# Designing a minibinder against a Queuovirinae tail protein

A binder at this site has to cover a β-sheet face where aromatic side chains lie among polar and charged ones, with loops around the rim. The chemical problem is to bury the greasy parts without stranding their polar neighbours. The target is a tail protein from an unclassified Queuovirinae phage, possibly just one domain of it, and the binder has 91 residues.

Target sequence: MLTTDEVNDIVNTTLVKCVPKGTPIVFKNIPYTPDANTPYLKMSLFLGETYAITIGPEGHEQTDGFVQVEIRTPLGSGTSFQNATLDKLRKAFKIGTDLSPVADHVIKIKSQQRSTGGQTTQSDYTRGAVEDNWDVNFFTAMIYIREPKQ

Starting binder: GALSPARRAEARRVLRQLRRALSASTYQRALNFARVFAQMKRERENGEDDEGEREVPPATEEDLDVVSAAELRRLASPYLSEEDLEALRAQ

Co-folded model of the target and the binder:
């Protein structure tokens, strides 16, 4: 069974290959102080419960999950980086693509979703665009992992 | 399906704790992440598959009506320190 760290590494490798060289990619709660003029990405992975999809000991099991990538550009810097990065992500995480380099293990892209995150705030915590000087778009790839039963 | 009123109240309490612990920007990021889980859960429960590519608005708390308190704590872990996560689980 692929571990969470192994899936993270496979997804991260895919992400690094498809974005412009030198683009910072930040994970989880790792401290990062972004340069005010430099676009960067944040990546998060979720893996759900593993379940059997066949009967019998020589069958397969499946884990559903998703990857969310935040594309962060300086406020007012235009849309060029955002659009180019989304196009590359759509291609790298194209529906039906298998990301797994491991024999008999599959990590497939089921669907994609995009959302503007912009400067949206909750009314109770409204700070305005100045507090967060980044335009943010979210790219999400829904995945499934299929592998031999352990 | 939707959570019972008691379970929804528990989940809302966790959401309030998250909203107070996180900046508004980080809270919105956590909502967007949790909404994808909610969509996956609904599709699994209804036997429907999501297909294709789509664009959706930013997530709201109403999008999370199927997400339990325990699930919210797990989903929020990427956005919290170990201390915050321990405090959130202890309630």
């Amino acid at each position: 069974m692929l571990t969470t760290d192994e899936v993270n590494d496979i997804v991260n490798t895919t992400l690094v290959k498809c974005v412009p060289k030198g683009t910072p990619i930040v994970f989880k709660n790792i401290p990062y102080t972004p340069d005010a003029n430099t676009p960067y990405l944040k990546m998060s992975l979720f893996l759900g419960e593993t379940y059997a999809i066949t009967i019998g000991p020589e069958g397969h099991e499946q884990t559903d999950g998703f990857v969310q990538v935040e594309i962060r550009t300086p406020l007012g810097s235009g849309t060029s980086f955002q659009n180019a990065t989304l196009d590359k992500l759509r291609k790298a995480f194209k529906i039906g693509t298998d990301l797994s380099p491991v024999a008999d293990h599959v990590i497939k892209i089921k669907s994609q979703q995009r959302s503007t995150g912009g400067q949206t705030t909750q009314s109770d915590y409204t700070r305005g665009a100045v507090e967060d000087n980044w335009d943010v778009n979210f790219f999400t790839a829904m995945i499934y992992i299929r592998e031999p039963k352990q | 399906g939707a959570l019972s009123p008691a379970r929804r109240a528990e989940a809302r309490r966790v959401l309030r704790q998250l909203r107070r612990a996180l900046s508004a920007s980080t809270y919105q990021r956590a909502l967007n992440f949790a909404r994808v889980f909610a969509q996956m859960k609904r599709e699994r429960e209804n036997g429907e598959d999501d297909e294709g590519e789509r664009e959706v608005p930013p997530a709201t708390e109403e999008d999370l009506d199927v997400v339990s308190a325990a699930e919210l704590r797990r989903l929020a872990s990427p956005y919290l320190s170990e201390e915050d996560l321990e405090a959130l689980r202890a309630q």

Nothing here is measured in a lab: all structures are modelled, and each effect is judged by how a prediction model scores the interface.

The binder's second helix lies across the sheet, while a short binder strand pairs with the target's backbone at Gln112 and Arg114. Every mutation is in the binder, and each mutant is built on and compared with the current lead, the best design so far.

## 1. Pro58→Ala

Pro58, in a loop just past the binder's strand, brushes the target's Ser115 and Thr116. The mutant scores level with the starting design, which remains the lead. Ala58 only grazes target Gln119, and nearby contacts are reshuffled with no net benefit. The proline ring seems to contribute little here.

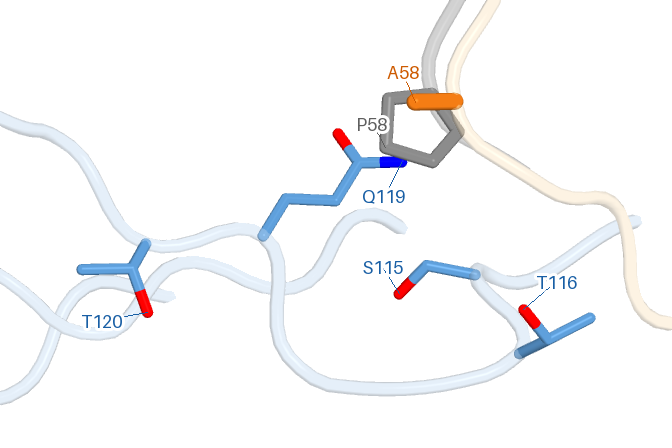
Pro58→Ala near target Ser115, Thr116, Gln119 and Thr120, with the old side chain gray, the new one orange and target residues blue. Throughout, dashed lines are the polar contacts of just the one model drawn; the description keeps to bonds found in a majority of the models.

## 2. Ser25→Thr + Val36→Asn

Both positions are in the second helix. Ser25 hydrogen-bonds to target Asp132, and Val36 rests against target Phe66, Thr140 and Met142. The pair is predicted to strengthen binding, and the mutant becomes the lead.

Asn36 gives up Met142 but keeps the other two contacts and adds hydrogen bonds to target Gln68 and Thr140. Thr25 merely skims the target's Gln119 and Thr120. An amide plausibly suits the partly polar surroundings of position 36 better than valine does, though neither mutation is tested alone.

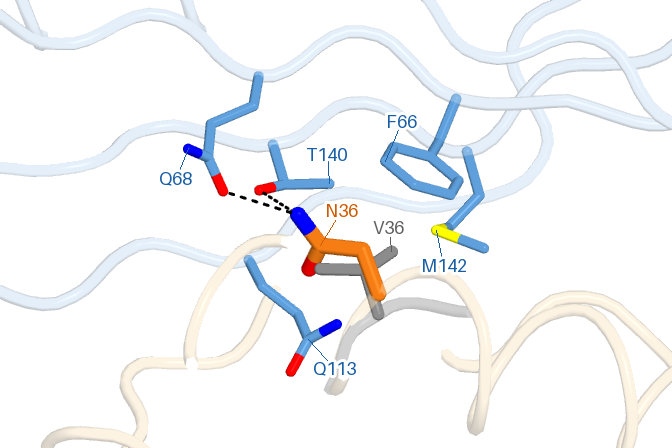
Val36→Asn beside target Phe66, Gln68, Gln113, Thr140 and Met142.

## 3. Phe33→Glu + Tyr79→Ser

Phe33, in the middle of the second helix, lies against target Ser44, Phe46, Phe66 and Gln68. Tyr79, in the third helix, leans on target Lys28. This mutant is predicted to bind more weakly and is dropped.

Glu33 forms a salt bridge with Lys28 and a hydrogen bond to Ser44 but no longer reaches Phe46, while Ser79 hardly meets Lys28. The binder's Phe37 also loses target Phe66. The new polar bonds probably cannot repay the lost aromatic packing.

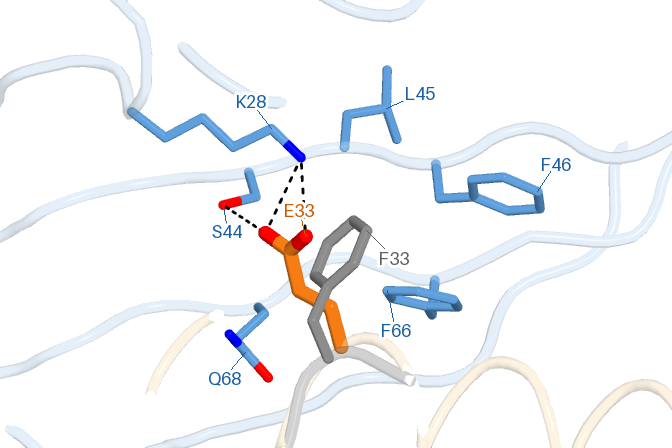
Phe33→Glu among target Lys28, Ser44, Leu45, Phe46, Phe66 and Gln68.

## 4. Phe33→Val + Asp50→Tyr

The same Phe33 is changed along with Asp50, a loop residue in glancing contact with target Lys110. The result scores below the current lead, so neither mutation is kept.

Val33 touches only target Phe66, which the binder's Phe37 again loses, and Tyr50 settles against target Ser111. Valine is hydrophobic but likely too small to fill the ring's place, although the tyrosine may share the blame.

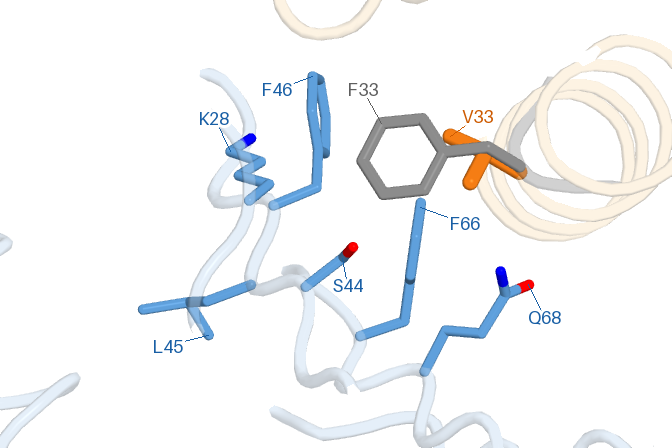
Phe33→Val with target Lys28, Ser44, Leu45, Phe46, Phe66 and Gln68.

## 5. Thr25→Ile

Thr25, near the start of the second helix, makes only light contact with target Gln119 and Thr120. Isoleucine is predicted to weaken binding sharply and is rejected.

The mutant cannot be placed reliably on the target, so there are no new contacts to read. Threonine's faint contacts do not explain so large a drop. Since serine and threonine are both accommodated, the position may need a hydroxyl, a small side chain, or both.

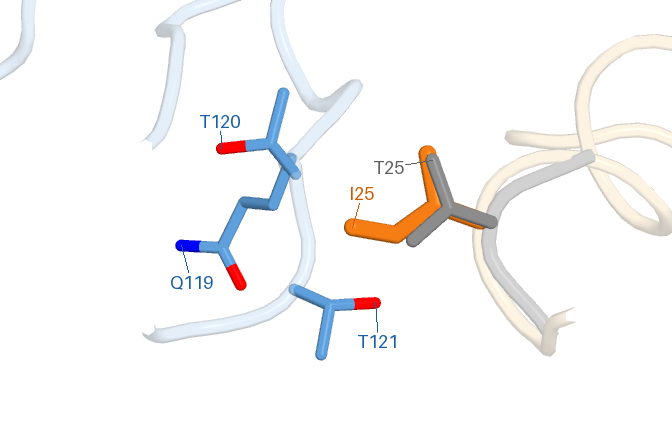
Thr25→Ile, laid onto the earlier design's pose, near target Gln119, Thr120 and Thr121.

## 6. Phe33→Leu + Arg44→Val

Phe33 still covers the target's aromatic patch, and Arg44, at the far end of the same helix, lies against target Tyr51. The mutant scores far below the lead and is set aside.

Leu33 retains target Ser44, Phe66 and Gln68 but misses Phe46, and Val44 contacts target Asp64 instead of Tyr51. Both changes remove contact with an aromatic ring, which may account for the loss, but their shares cannot be separated.

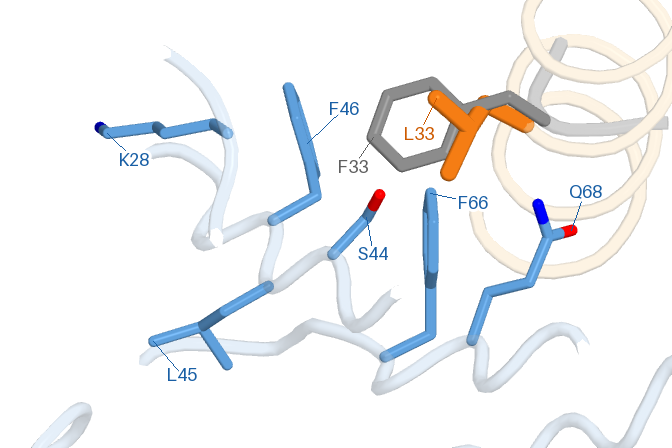
Phe33→Leu beside target Lys28, Ser44, Leu45, Phe46, Phe66 and Gln68.

## 7. Glu55→Asp

Glu55, in the binder's strand, runs alongside target Arg114. Predicted binding is essentially unchanged, and the lead keeps its glutamate. Asp55 forms a salt bridge with that arginine, but an exposed ion pair competes with water and may be worth no more than the packing it replaces.

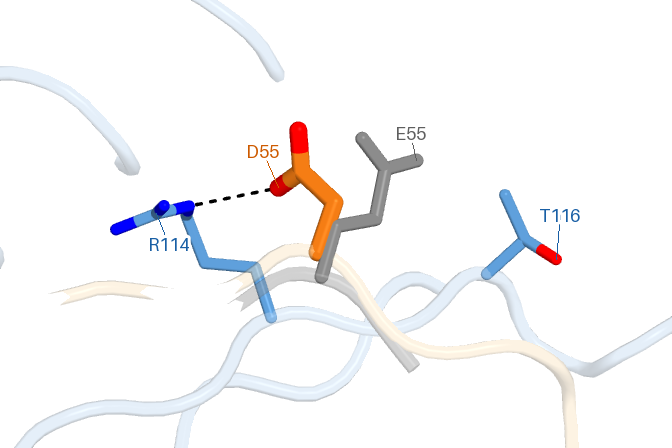
Glu55→Asp next to target Arg114 and Thr116.

## 8. Arg44→Lys + Glu53→Asp

Arg44 contacts target Tyr51, while Glu53, in the strand, pairs with target Arg90 and lies against Gln112. Together these charge-preserving swaps are predicted to weaken binding, and both are discarded.

Lys44 still touches Tyr51, and Asp53 keeps both partners while adding a salt bridge to target Arg114. The contacts offer no explanation for the decline.

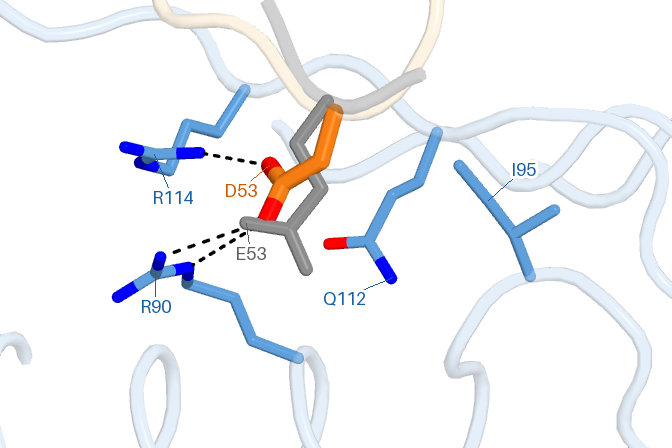
Glu53→Asp with target Arg90, Ile95, Gln112 and Arg114.

## 9. Met40→Trp

Met40, in the second helix, sits against target Phe46, Asp64, Gly65 and Met142. With tryptophan the binder is predicted to bind more tightly, making this the new lead.

Trp40 spans target Phe46, Gly48, Asp64 and Phe66 and hydrogen-bonds to the Asp64 backbone. The binder's Phe33 and Leu75 lose contact with Phe46 in this model. The indole probably wins by offering a broad face to two aromatic rings and an NH to the backbone. As a lone mutation, it can take the credit.

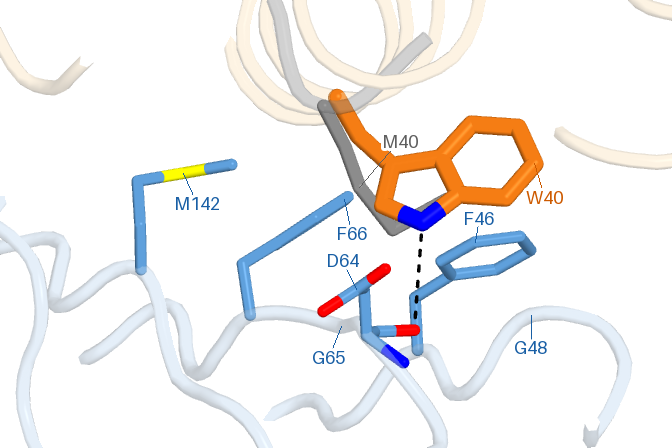
Met40→Trp among target Phe46, Gly48, Asp64, Gly65, Phe66 and Met142.

## 10. Ser23→Pro + Asn32→His + Pro78→Ile

Ser23, in the loop before the second helix, has no lasting target contact. Asn32, within that helix, hydrogen-bonds to target Gln68 and touches Phe138. Pro78, in the third helix, meets target Lys28 and Asn29. The triple mutant scores above the current lead and replaces it.

Pro23 now rests on target Glu131, His32 keeps Phe138 but lets go of Gln68, and Ile78 reaches Phe46. Extra cover for Phe46 or a stiffer loop could each help, but no single mutation can be credited.

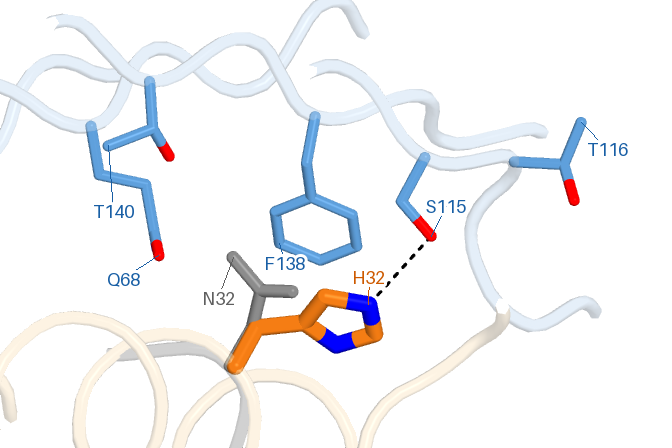
Asn32→His near target Gln68, Ser115, Thr116, Phe138 and Thr140.

## 11. Leu22→Pro + Glu82→Met

Leu22, in the loop next to Pro23, makes a backbone hydrogen bond to target Arg127. Glu82, in the fourth helix, has no persistent partner on the target. The prediction is for much weaker binding, so the lead stands.

Neither new residue holds a target contact, and the binder's Glu55 loses its packing against target Arg114. Two consecutive prolines may force the loop out of its bound shape, though an effect of Met82 cannot be excluded.

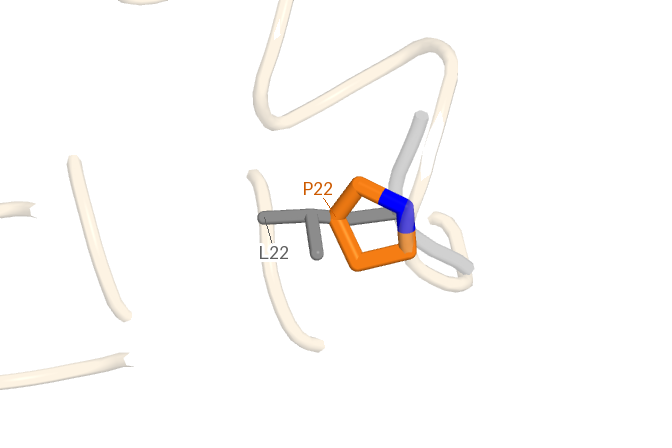
Leu22→Pro, with the old binder laid onto the new pose and no target residue close enough to be drawn.

## 12. Phe33→His + Arg35→Tyr

In the current lead, Phe33 contacts target Ser44, Phe66 and Gln68, and its helix neighbour Arg35 just reaches target Ser115. This mutant scores far lower and is not carried forward.

No trustworthy bound arrangement emerges. Histidine, like glutamate, valine and leucine, is smaller than phenylalanine, which suggests that the site needs the full nonpolar ring. Each of those replacements comes with a second mutation, however, so the evidence is indirect.

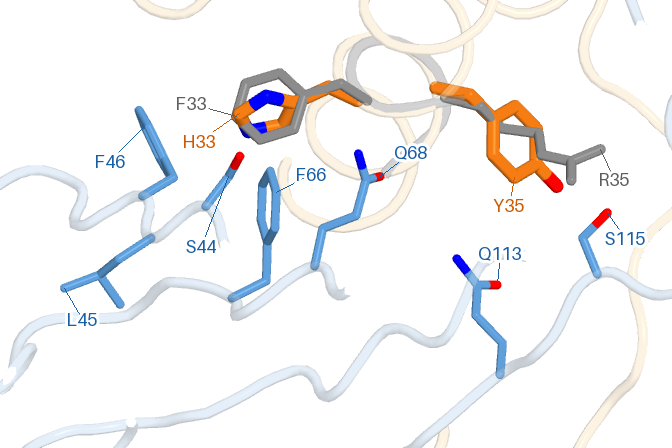
Phe33→His + Arg35→Tyr near target Ser44, Leu45, Phe46, Phe66, Gln68, Gln113 and Ser115.

## 13. Asn36→Tyr + Leu85→Tyr

Asn36 touches target Phe66 and hydrogen-bonds to Gln68 and Thr140, while Leu85, in the fourth helix, grazes target Lys28. The two tyrosines are predicted to weaken binding greatly and are rejected.

Again the model finds no dependable way to dock the binder. A space that accepts valine or asparagine may be too tight for tyrosine, though Tyr85 could also contribute.

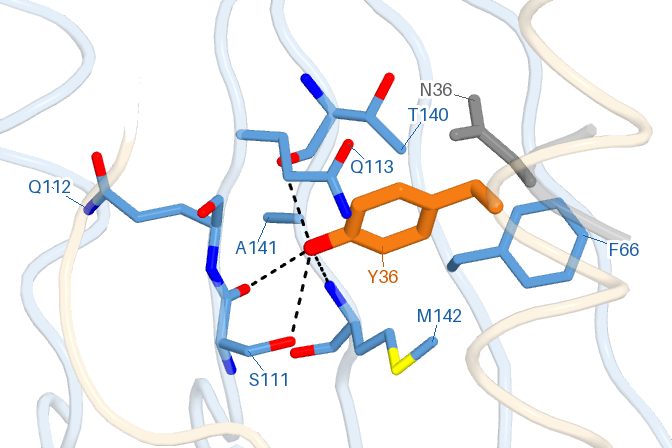
Asn36→Tyr with target Phe66, Ser111, Gln112, Gln113, Thr140, Ala141 and Met142.

## 14. Thr25→Leu + Arg35→Leu

In this lead, Thr25 hydrogen-bonds to target Glu131 and Asp132, and Arg35 is at the edge of contact with target Ser115. Scoring far below the lead, the mutant is dropped.

Leu25 lies against target Thr120 without those hydrogen bonds, and Leu35 finds no stable partner. As with isoleucine, a larger, nonpolar residue at position 25 seems ill suited to this acidic loop. Losing Arg35 may matter too, since both mutants lacking it fare badly.

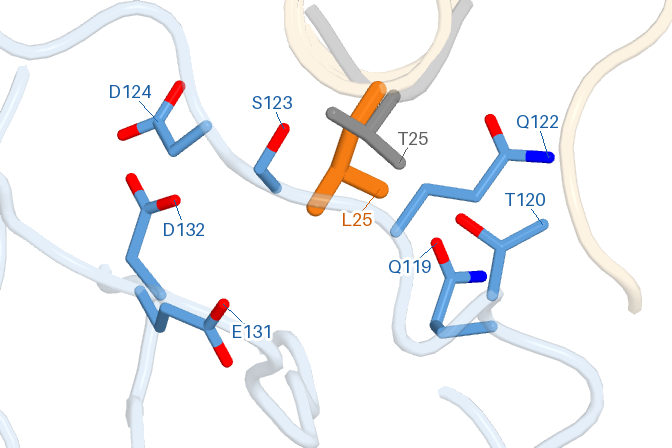
Thr25→Leu near target Gln119, Thr120, Gln122, Ser123, Asp124, Glu131 and Asp132.

## 15. Arg54→Lys + Ser81→Asn

Arg54, in the strand, makes backbone hydrogen bonds with target Gln112 and Arg114, and also lies against and hydrogen-bonds to Gln113. Ser81, in a loop, brushes target Lys28. The mutant is predicted to bind more tightly and takes the lead.

Lys54 preserves the backbone pairing and the packing but loses the hydrogen bond to Gln113, and Asn81 skims target Asn29. The binder's Asp49 gains a salt bridge with target Lys110, but the contacts give no clear reason for the improvement.

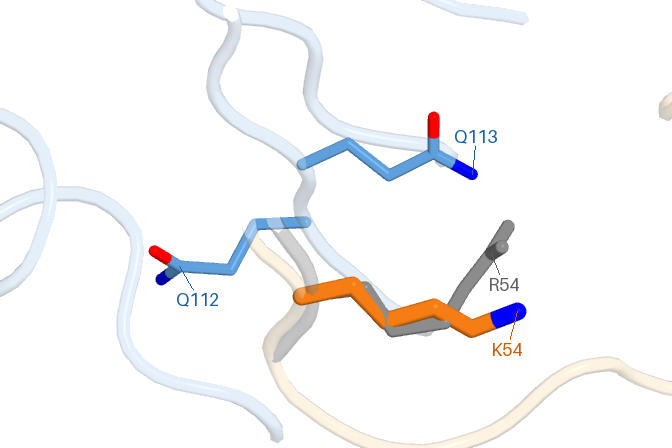
Arg54→Lys beside target Gln112 and Gln113.

## The resulting design

Mutant 15 is the best overall, scoring far above the start with a confidently predicted interface. It carries Ser23→Pro + Ser25→Thr + Asn32→His + Val36→Asn + Met40→Trp + Pro78→Ile + Arg54→Lys + Ser81→Asn.

Final binder: GALSPARRAEARRVLRQLRRALPATTYQRALHFARNFAQWKRERENGEDDEGEKEVPPATEEDLDVVSAAELRRLASIYLNEEDLEALRAQ

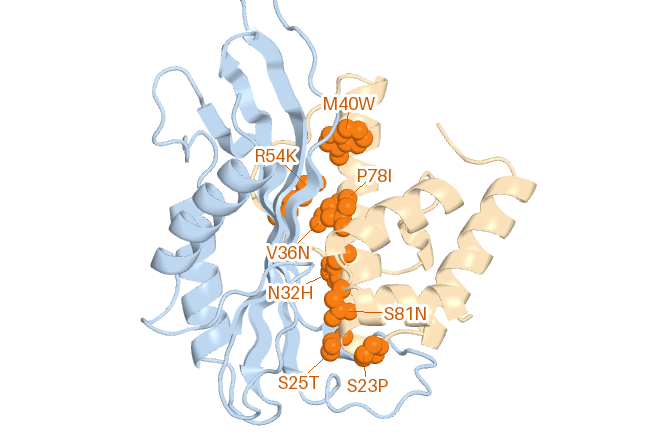
The whole final complex, with the target pale blue, the binder pale orange and the side chains that differ from the start as orange spheres.

## What this target wants

The predictions favor large aromatic side chains over the target's Phe46 and Phe66. The binder's Phe33, Phe37 and Trp40 provide them, with Leu75 and Ile78 adding cover on Phe46. Trp40 is the only gain isolated by a single mutation.

Beside that patch, the models prefer compact polar residues: Asn36 for target Gln68 and Thr140, and Thr25 for the target's Glu131–Asp132 loop. Binder residues 52 to 56 hold the target's strand edge largely through backbone hydrogen bonds, and position 55 accepts either acid.

The predictions argue most directly against a larger hydrophobic residue at position 25. On evidence from paired mutations, they also disfavor shrinking Phe33, putting a bulky ring at 36, placing proline at 22, and replacing Arg35 or Arg44. An added salt bridge is no guarantee of better predicted binding.